Side-chain replacements in a minibinder against mouse Resistin-like alpha

Target, Resistin-like alpha from Mus musculus: DETIEIIVENKVKELLANPANYPSTVTKTLSCTSVKTMNRWASCPAGMTATGCACGFACGSWEIQSGDTCNCLCLLVDWTTARCCQLS

Starting minibinder, 72 residues: SLEETVEEIEELAEHLTPDALRRLARRAGEYLTAIERELVGPGAPNSTLTDPAAIAMFFIHVVLDPALIAKQ

A model of the two together, with the target as the first chain:
Amino acid sequence: DETIEIIVENKVKELLANPANYPSTVTKTLSCTSVKTMNRWASCPAGMTATGCACGFACGSWEIQSGDTCNCLCLLVDWTTARCCQLS
Amino acid sequence: SLEETVEEIEELAEHLTPDALRRLARRAGEYLTAIERELVGPGAPNSTLTDPAAIAMFFIHVVLDPALIAKQ
């Protein structure tokens, strides 16, 4: 349902805009790095999550598989970069 | 609160298609990337963040991504 998708999107924006949503006891650290390969697949190290992908040949079509692997879906792709993050 | 909002999102997410979930999870990841660039600058290979909004966007990304849900 497109209406439900919009409601969720608005809730995400609300989190971004409202510091009162973040309890004063938040003590976690988010560590991020990039993994680049010269093919259509890039996988994050164990324990890390892929949060986004970038693809060569101006490919904007990608997906994340298993939560840790970027797959660039265009017919021709010369490199893939996964942005990998871990909360600790 | 973050916890209440995440619970509401999870309940609503039960009614969404995998494609919609992937779009929303991607949006959260894009917000995280934007916060990273603001805090550590573009092109930084590594970042270490304690910013609550960045952590919240990572958490939302994780709870919405169908690939992570299926990883159970």

The site had two parts. On the target's N-terminal helix, I4, V8, V12, L15 and L16 formed a hydrophobic stripe covered by the binder's three helices, while target E5, E9 and K11 formed salt bridges with binder R23, R27 and E8, respectively. On the target's sheet, a short binder strand paired with target L30 and C32, and binder F58 lay among target L30, T49, T51, C85 and L87.

All structures and binding effects were computed, not measured. Each candidate was made from, and compared with, the running best, initially the starting design.

1. Y31R in helix 2 and N46H in the strand left predicted binding about the same and were not kept. R31 preserved the tyrosine's contacts with target V12 and L16 and added a salt bridge to target E9, while H46 still hydrogen-bonded to target T33. Losses elsewhere, including a backbone hydrogen bond between binder L2 and target N21, may have offset the gain.

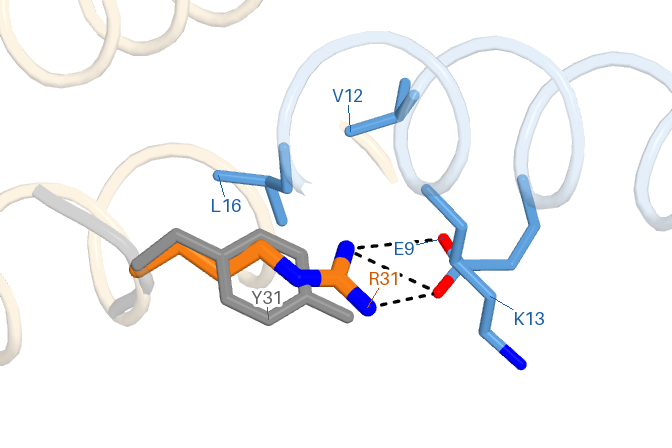
Y31R, with the old side chain in gray, the new one in orange and target E9, V12, K13 and L16 in blue. In every panel, a dashed line is a polar contact in that particular model; the discussion ignores those that don't recur across predictions.

2. The candidate with E36A, S47G, M57F and F58L was predicted to bind far worse and was discarded. It could not be placed reliably on the target, so its new contacts were unknown. Previously, E36 had formed a salt bridge with target R83, S47 had paired with target C32, M57 had covered target V12 and L16, and F58 had filled the patch on the sheet. Lost charge, a more flexible strand and altered hydrophobic fit could each have contributed.

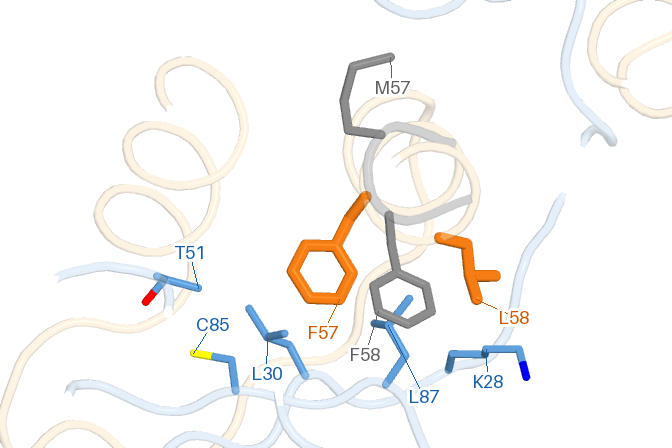
F58L and M57F, with the old binder superimposed on the new pose and target K28, L30, T51, C85 and L87 drawn.

3. R37E, in helix 2, was computed to be roughly neutral and was not adopted. Neither side chain made a lasting contact with the target, which probably explained why even a charge reversal was tolerated.

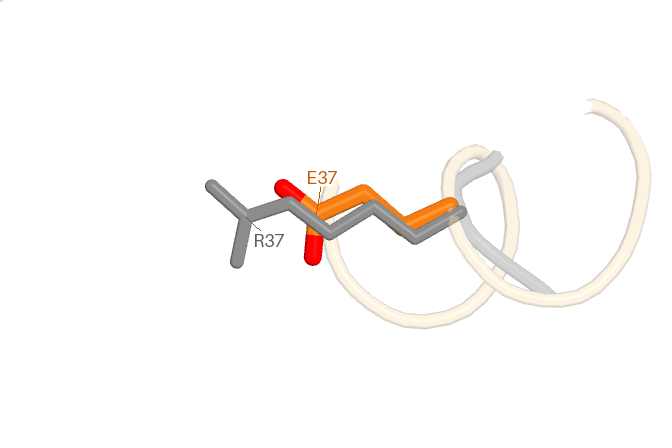
R37E, with no target residue near enough to be drawn.

4. Together, G29S, S47V, L49V and H61Y made the modelled interaction far weaker, and the running best stood. Both valines maintained the strand pairing, S29 in helix 2 gained a hydrogen bond to the backbone of target T51, and Y61 in helix 3 retained the bond to target A50. Helix 1, however, lost contacts with target I4, K11 and L15. Extra bulk beside target T51 may have shifted the binder, although no single replacement could be blamed.

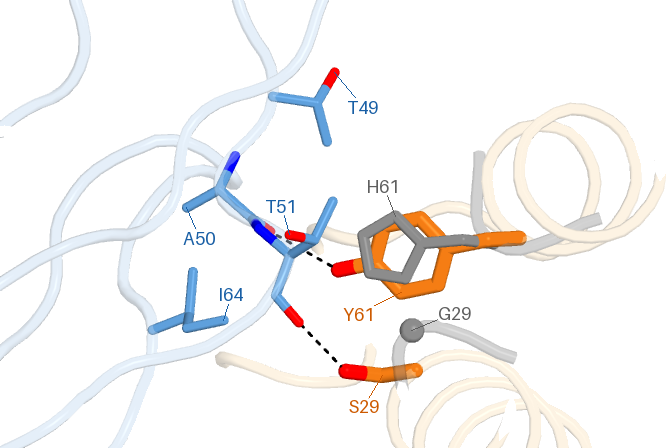
H61Y and G29S beside target T49, A50, T51 and I64.

5. With T17S and I69R, the binder was predicted to bind better, and it became the running best. Neither position 17, in the loop after helix 1, nor position 69, in helix 3, engaged the target steadily before or after. Binder R26 lost its hydrogen bond to target W62. The contacts did not explain the improvement.

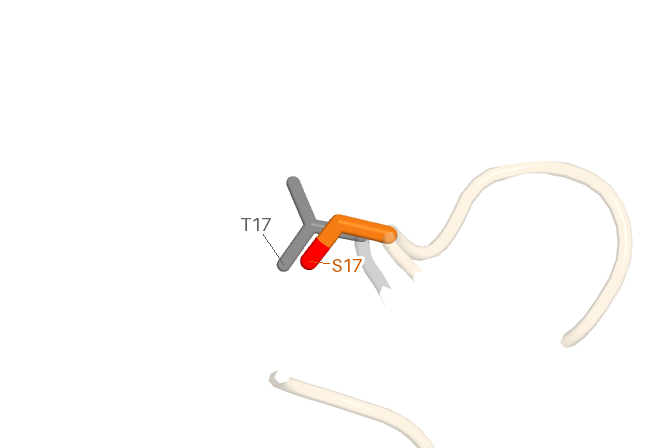
T17S, with no target residue within drawing distance.

6. E10R, Y31R, P45E and F59L were computed to be favorable, and all were carried forward. In helix 3, L59 reached target L87, whereas the phenylalanine had had no steady partner. R31 formed a salt bridge with target E9 and lay against target L16, suiting a spot where charged and nonpolar surfaces met. E45 kept the loop's backbone hydrogen bond to target R83, and position 10 stayed off the interface. Since Y31R had brought no net gain in candidate 1, its salt bridge could not be given sole credit.

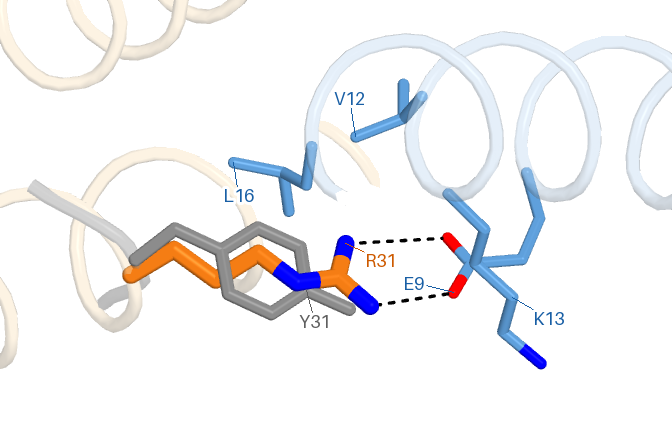
Y31R alongside target E9, V12, K13 and L16.

7. D65M, in helix 3, was expected neither to help nor to hurt and was not retained. The aspartate had only grazed target G67, whereas methionine rested on target I64. Nearby, binder A67 and L68 lost contact with target S66 and G67, so one peripheral contact seemed to have been traded for others.

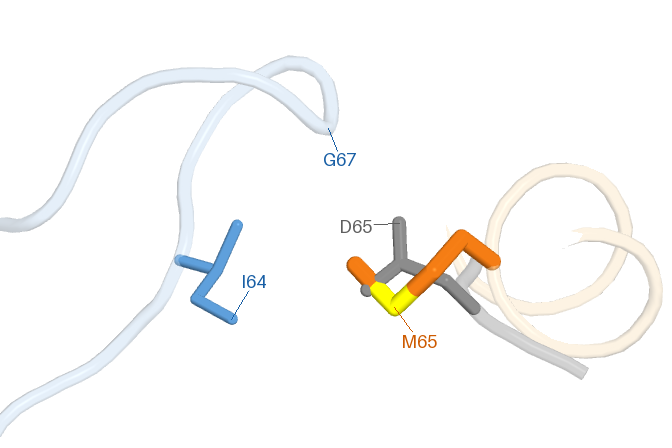
D65M with target I64 and G67.

8. The modelled interaction became slightly weaker with E45P and H61N, which were dropped. Proline preserved the backbone bond to target R83. N61 still touched target T51 but lacked the histidine's hydrogen bond to the backbone of target A50. The shorter reach of asparagine was a plausible cause, though the return to proline may also have mattered.

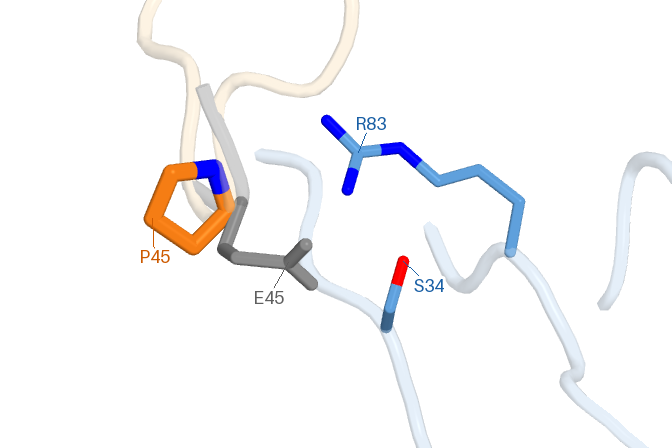
E45P near target S34 and R83.

9. A20Y and I60W were expected to hurt binding and were not taken further. In helix 2, Y20 hydrogen-bonded to target E5 and E9, where alanine had scarcely reached the surface. In helix 3, W60 exchanged target V12 for L15, L16 and Y22. Meanwhile, binder L2 lost target L15, and binder I9 lost target V8 and K11. The large rings may have made their contacts at the expense of helix 1 packing.

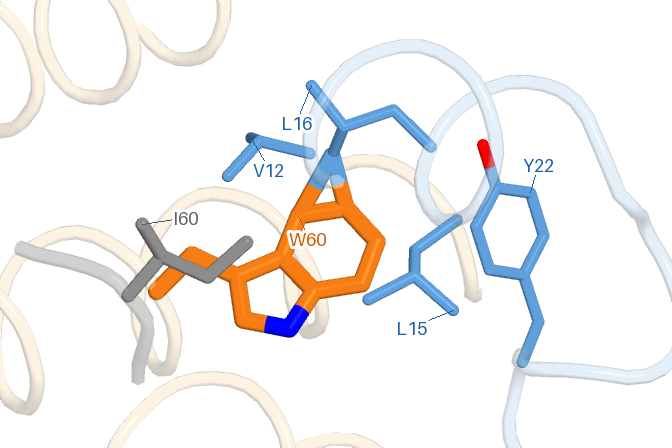
I60W with target V12, L15, L16 and Y22.

10. A53L, in helix 3, was computed to be slightly unfavorable, so alanine stayed. Leucine kept the contact with target Y22 and added target L16, but binder P52 moved off target Y22, and helix 1 lost contacts with target K11 and L15. This suggested little spare room against this end of the target helix.

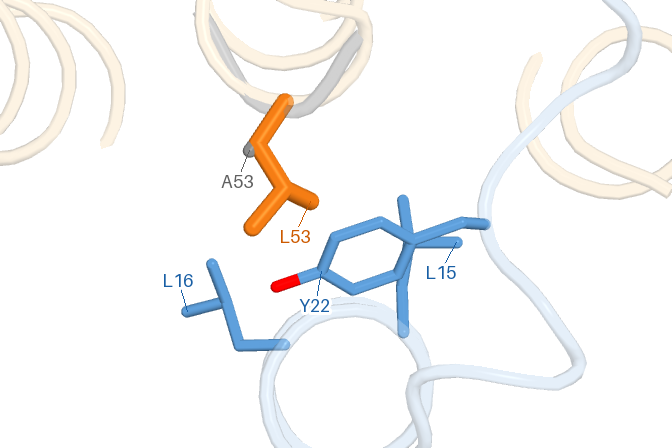
A53L beside target L15, L16 and Y22.

11. The candidate carrying I9Y, T48V, F58V and I60L was predicted to bind far worse and was set aside. V58 touched only target L30, giving up the ring's contacts with target T49, T51, C85 and L87. Y9 met target L15 and Y22 instead of V8 and K11, and binder E8 lost its salt bridge. Position 48 remained marginal, while L60 kept target V12 and added L16. An underfilled sheet patch and a displaced helix 1 were both likely contributors.

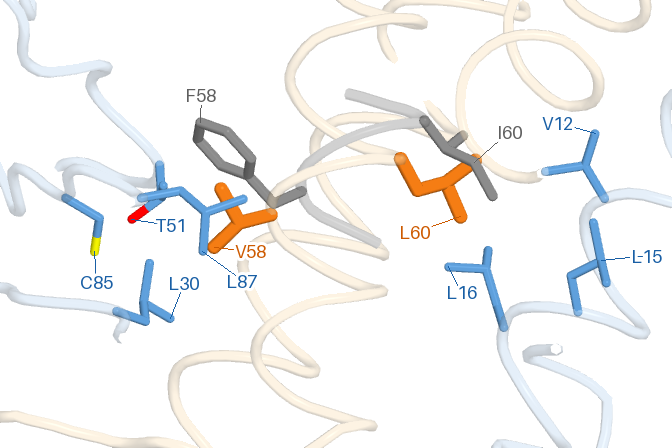
F58V and I60L with target V12, L15, L16, L30, T51, C85 and L87.

12. L16K, in the loop after the binder's helix 1, slightly weakened the modelled interaction and was not kept. Leucine had lain against target I4 and E5, whereas lysine retained only I4. Binder L12 also shifted from target I4 and V8 to I7. A branched nonpolar side chain apparently suited this end of the stripe better than a charged one.

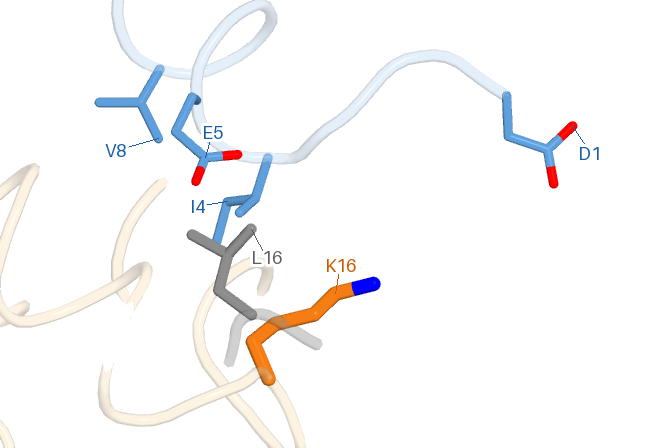
Binder L16K with target D1, I4, E5 and V8.

13. P66R was expected to help slightly and entered the running best. Neither residue held a steady contact with the target. Binder A20 gained contact with target E5, while the end of helix 3 lost some contacts with target S66 and G67. Removing a proline may have made that helix more regular, but the contacts offered no clear explanation.

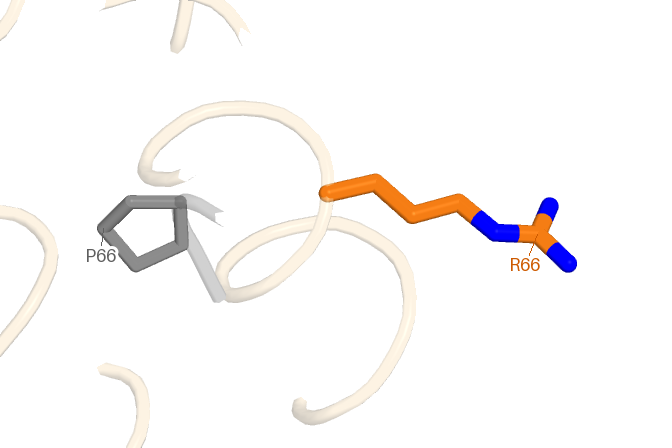
P66R, with the old binder superimposed on the new pose and no target residue close enough to show.

14. Predicted binding was essentially unchanged by R27K, R31K, N46K and R69N, and none was adopted. K27 maintained the salt bridge to target E9, whereas K31 lost its own and touched only target L16. K46 gave up the hydrogen bond to target T33, and N69 merely brushed target S66, against which R69 had by then settled. These contacts appeared dispensable, or were balanced by new ones such as binder T50 with target T29.

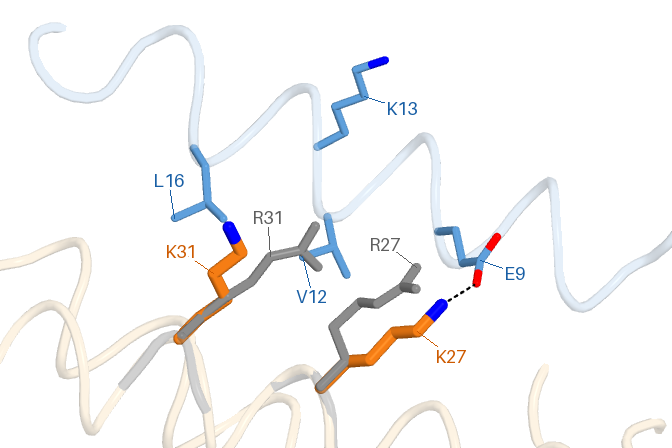
R31K and R27K with target E9, V12, K13 and L16.

15. R26K and E45G made no appreciable difference to the modelled interaction, leaving the running best in place. In helix 2, K26 still lay against target W62 but no longer hydrogen-bonded to its backbone. G45 kept the bond to target R83, presumably because a main-chain interaction needed no side chain.

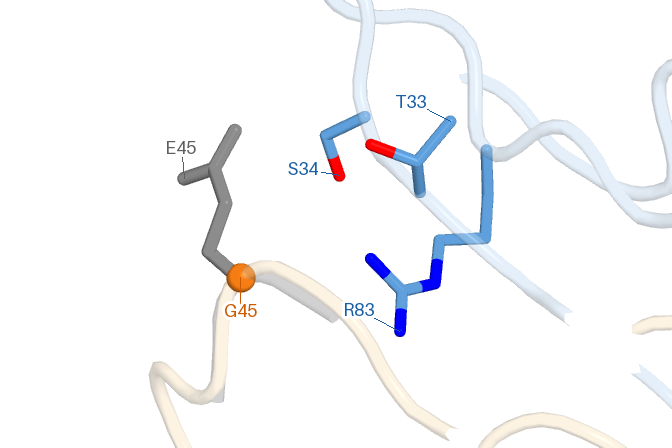
E45G near target T33, S34 and R83.

16. The combination of E8Y, R23H, E45V and I60M was computed to be unfavorable and was rejected. Y8 touched target K11 without a salt bridge, and H23 replaced the salt bridge to target E5 with a hydrogen bond and packing. M60 hardly reached target V12, and binder I9 and L12 lost target V8, while V45 preserved its backbone bond. Weaker charge pairing and looser packing along the target helix were the likely causes.

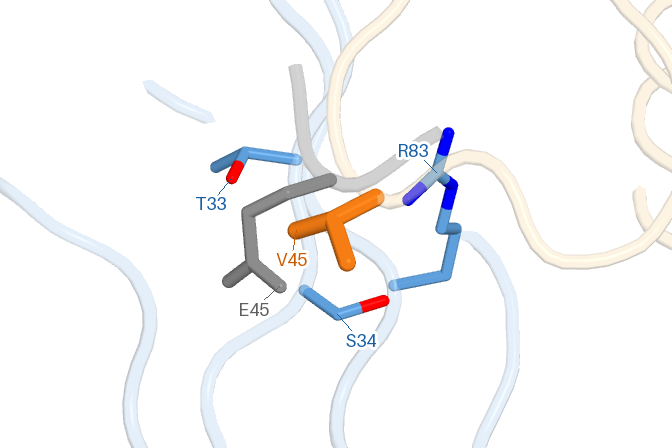
E45V beside target T33, S34 and R83.

17. With E45P, N46H, S47V and D65Q, the candidate was predicted to bind about as well as the running best and did not replace it. The hydrogen bonds to target R83, T33 and C32 all survived, and H46, V47 and Q65 added packing against target T33, C32 and I64, respectively. Losses elsewhere, including the salt bridge from binder R27 to target E9, may have cancelled these gains.

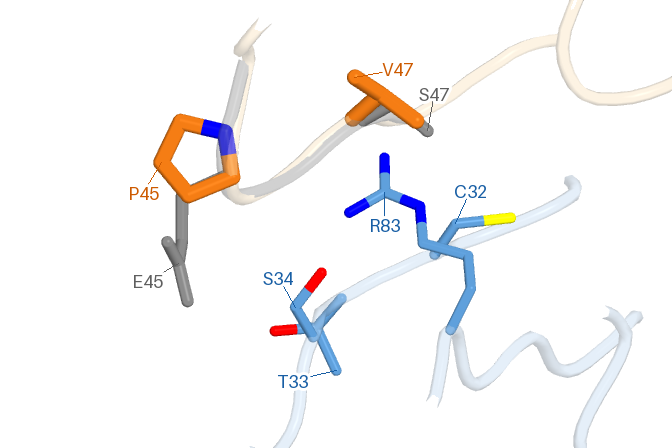
S47V and E45P with target C32, T33, S34 and R83.

The best design overall was candidate 13, which carried E10R, T17S, Y31R, P45E, F59L, P66R and I69R. It was predicted to bind far better than the starting design, and its interface was modelled with confidence.

Final sequence: SLEETVEEIRELAEHLSPDALRRLARRAGERLTAIERELVGPGAENSTLTDPAAIAMFLIHVVLDRALRAKQ

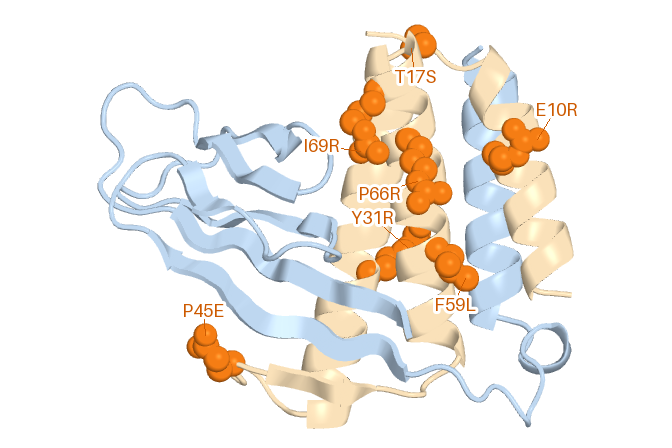
The whole final complex, with the target in pale blue, the binder in pale orange and the side chains that differ from the start as orange spheres.

Along the target helix, the predictions favored aliphatic side chains of moderate size: binder L2, I9, L12, L16, L24, M57 and I60 covered the hydrophobic stripe. Complementary charges flanked them, with binder E8 facing target K11, R23 facing target E5, and R27 and R31 facing target E9. Lysine was tolerated at binder positions 26, 27 and 31.

On the target sheet, the favored design kept aromatic F58 on the patch around target L30, with L32 and L59 alongside, H61 bonded to the backbone of target A50, and acidic E36 opposite target R83. Most of these positions were varied only in combination, or not at all, so their individual importance remained an inference. Binder positions 45, 47 and 49 hydrogen-bonded through the backbone, and positions 45 to 47 accepted varied side chains. Some predicted gains, including that from replacing the helical P66, arose without direct contact.

The predictions argued against shrinking binder F58, placing lysine at binder position 16, giving up the salt bridges to target E5 and K11, or adding bulk at binder positions 9, 20, 53, 60 and 61. New contacts made by larger side chains often came with the loss of existing packing between helix 1 and the target helix.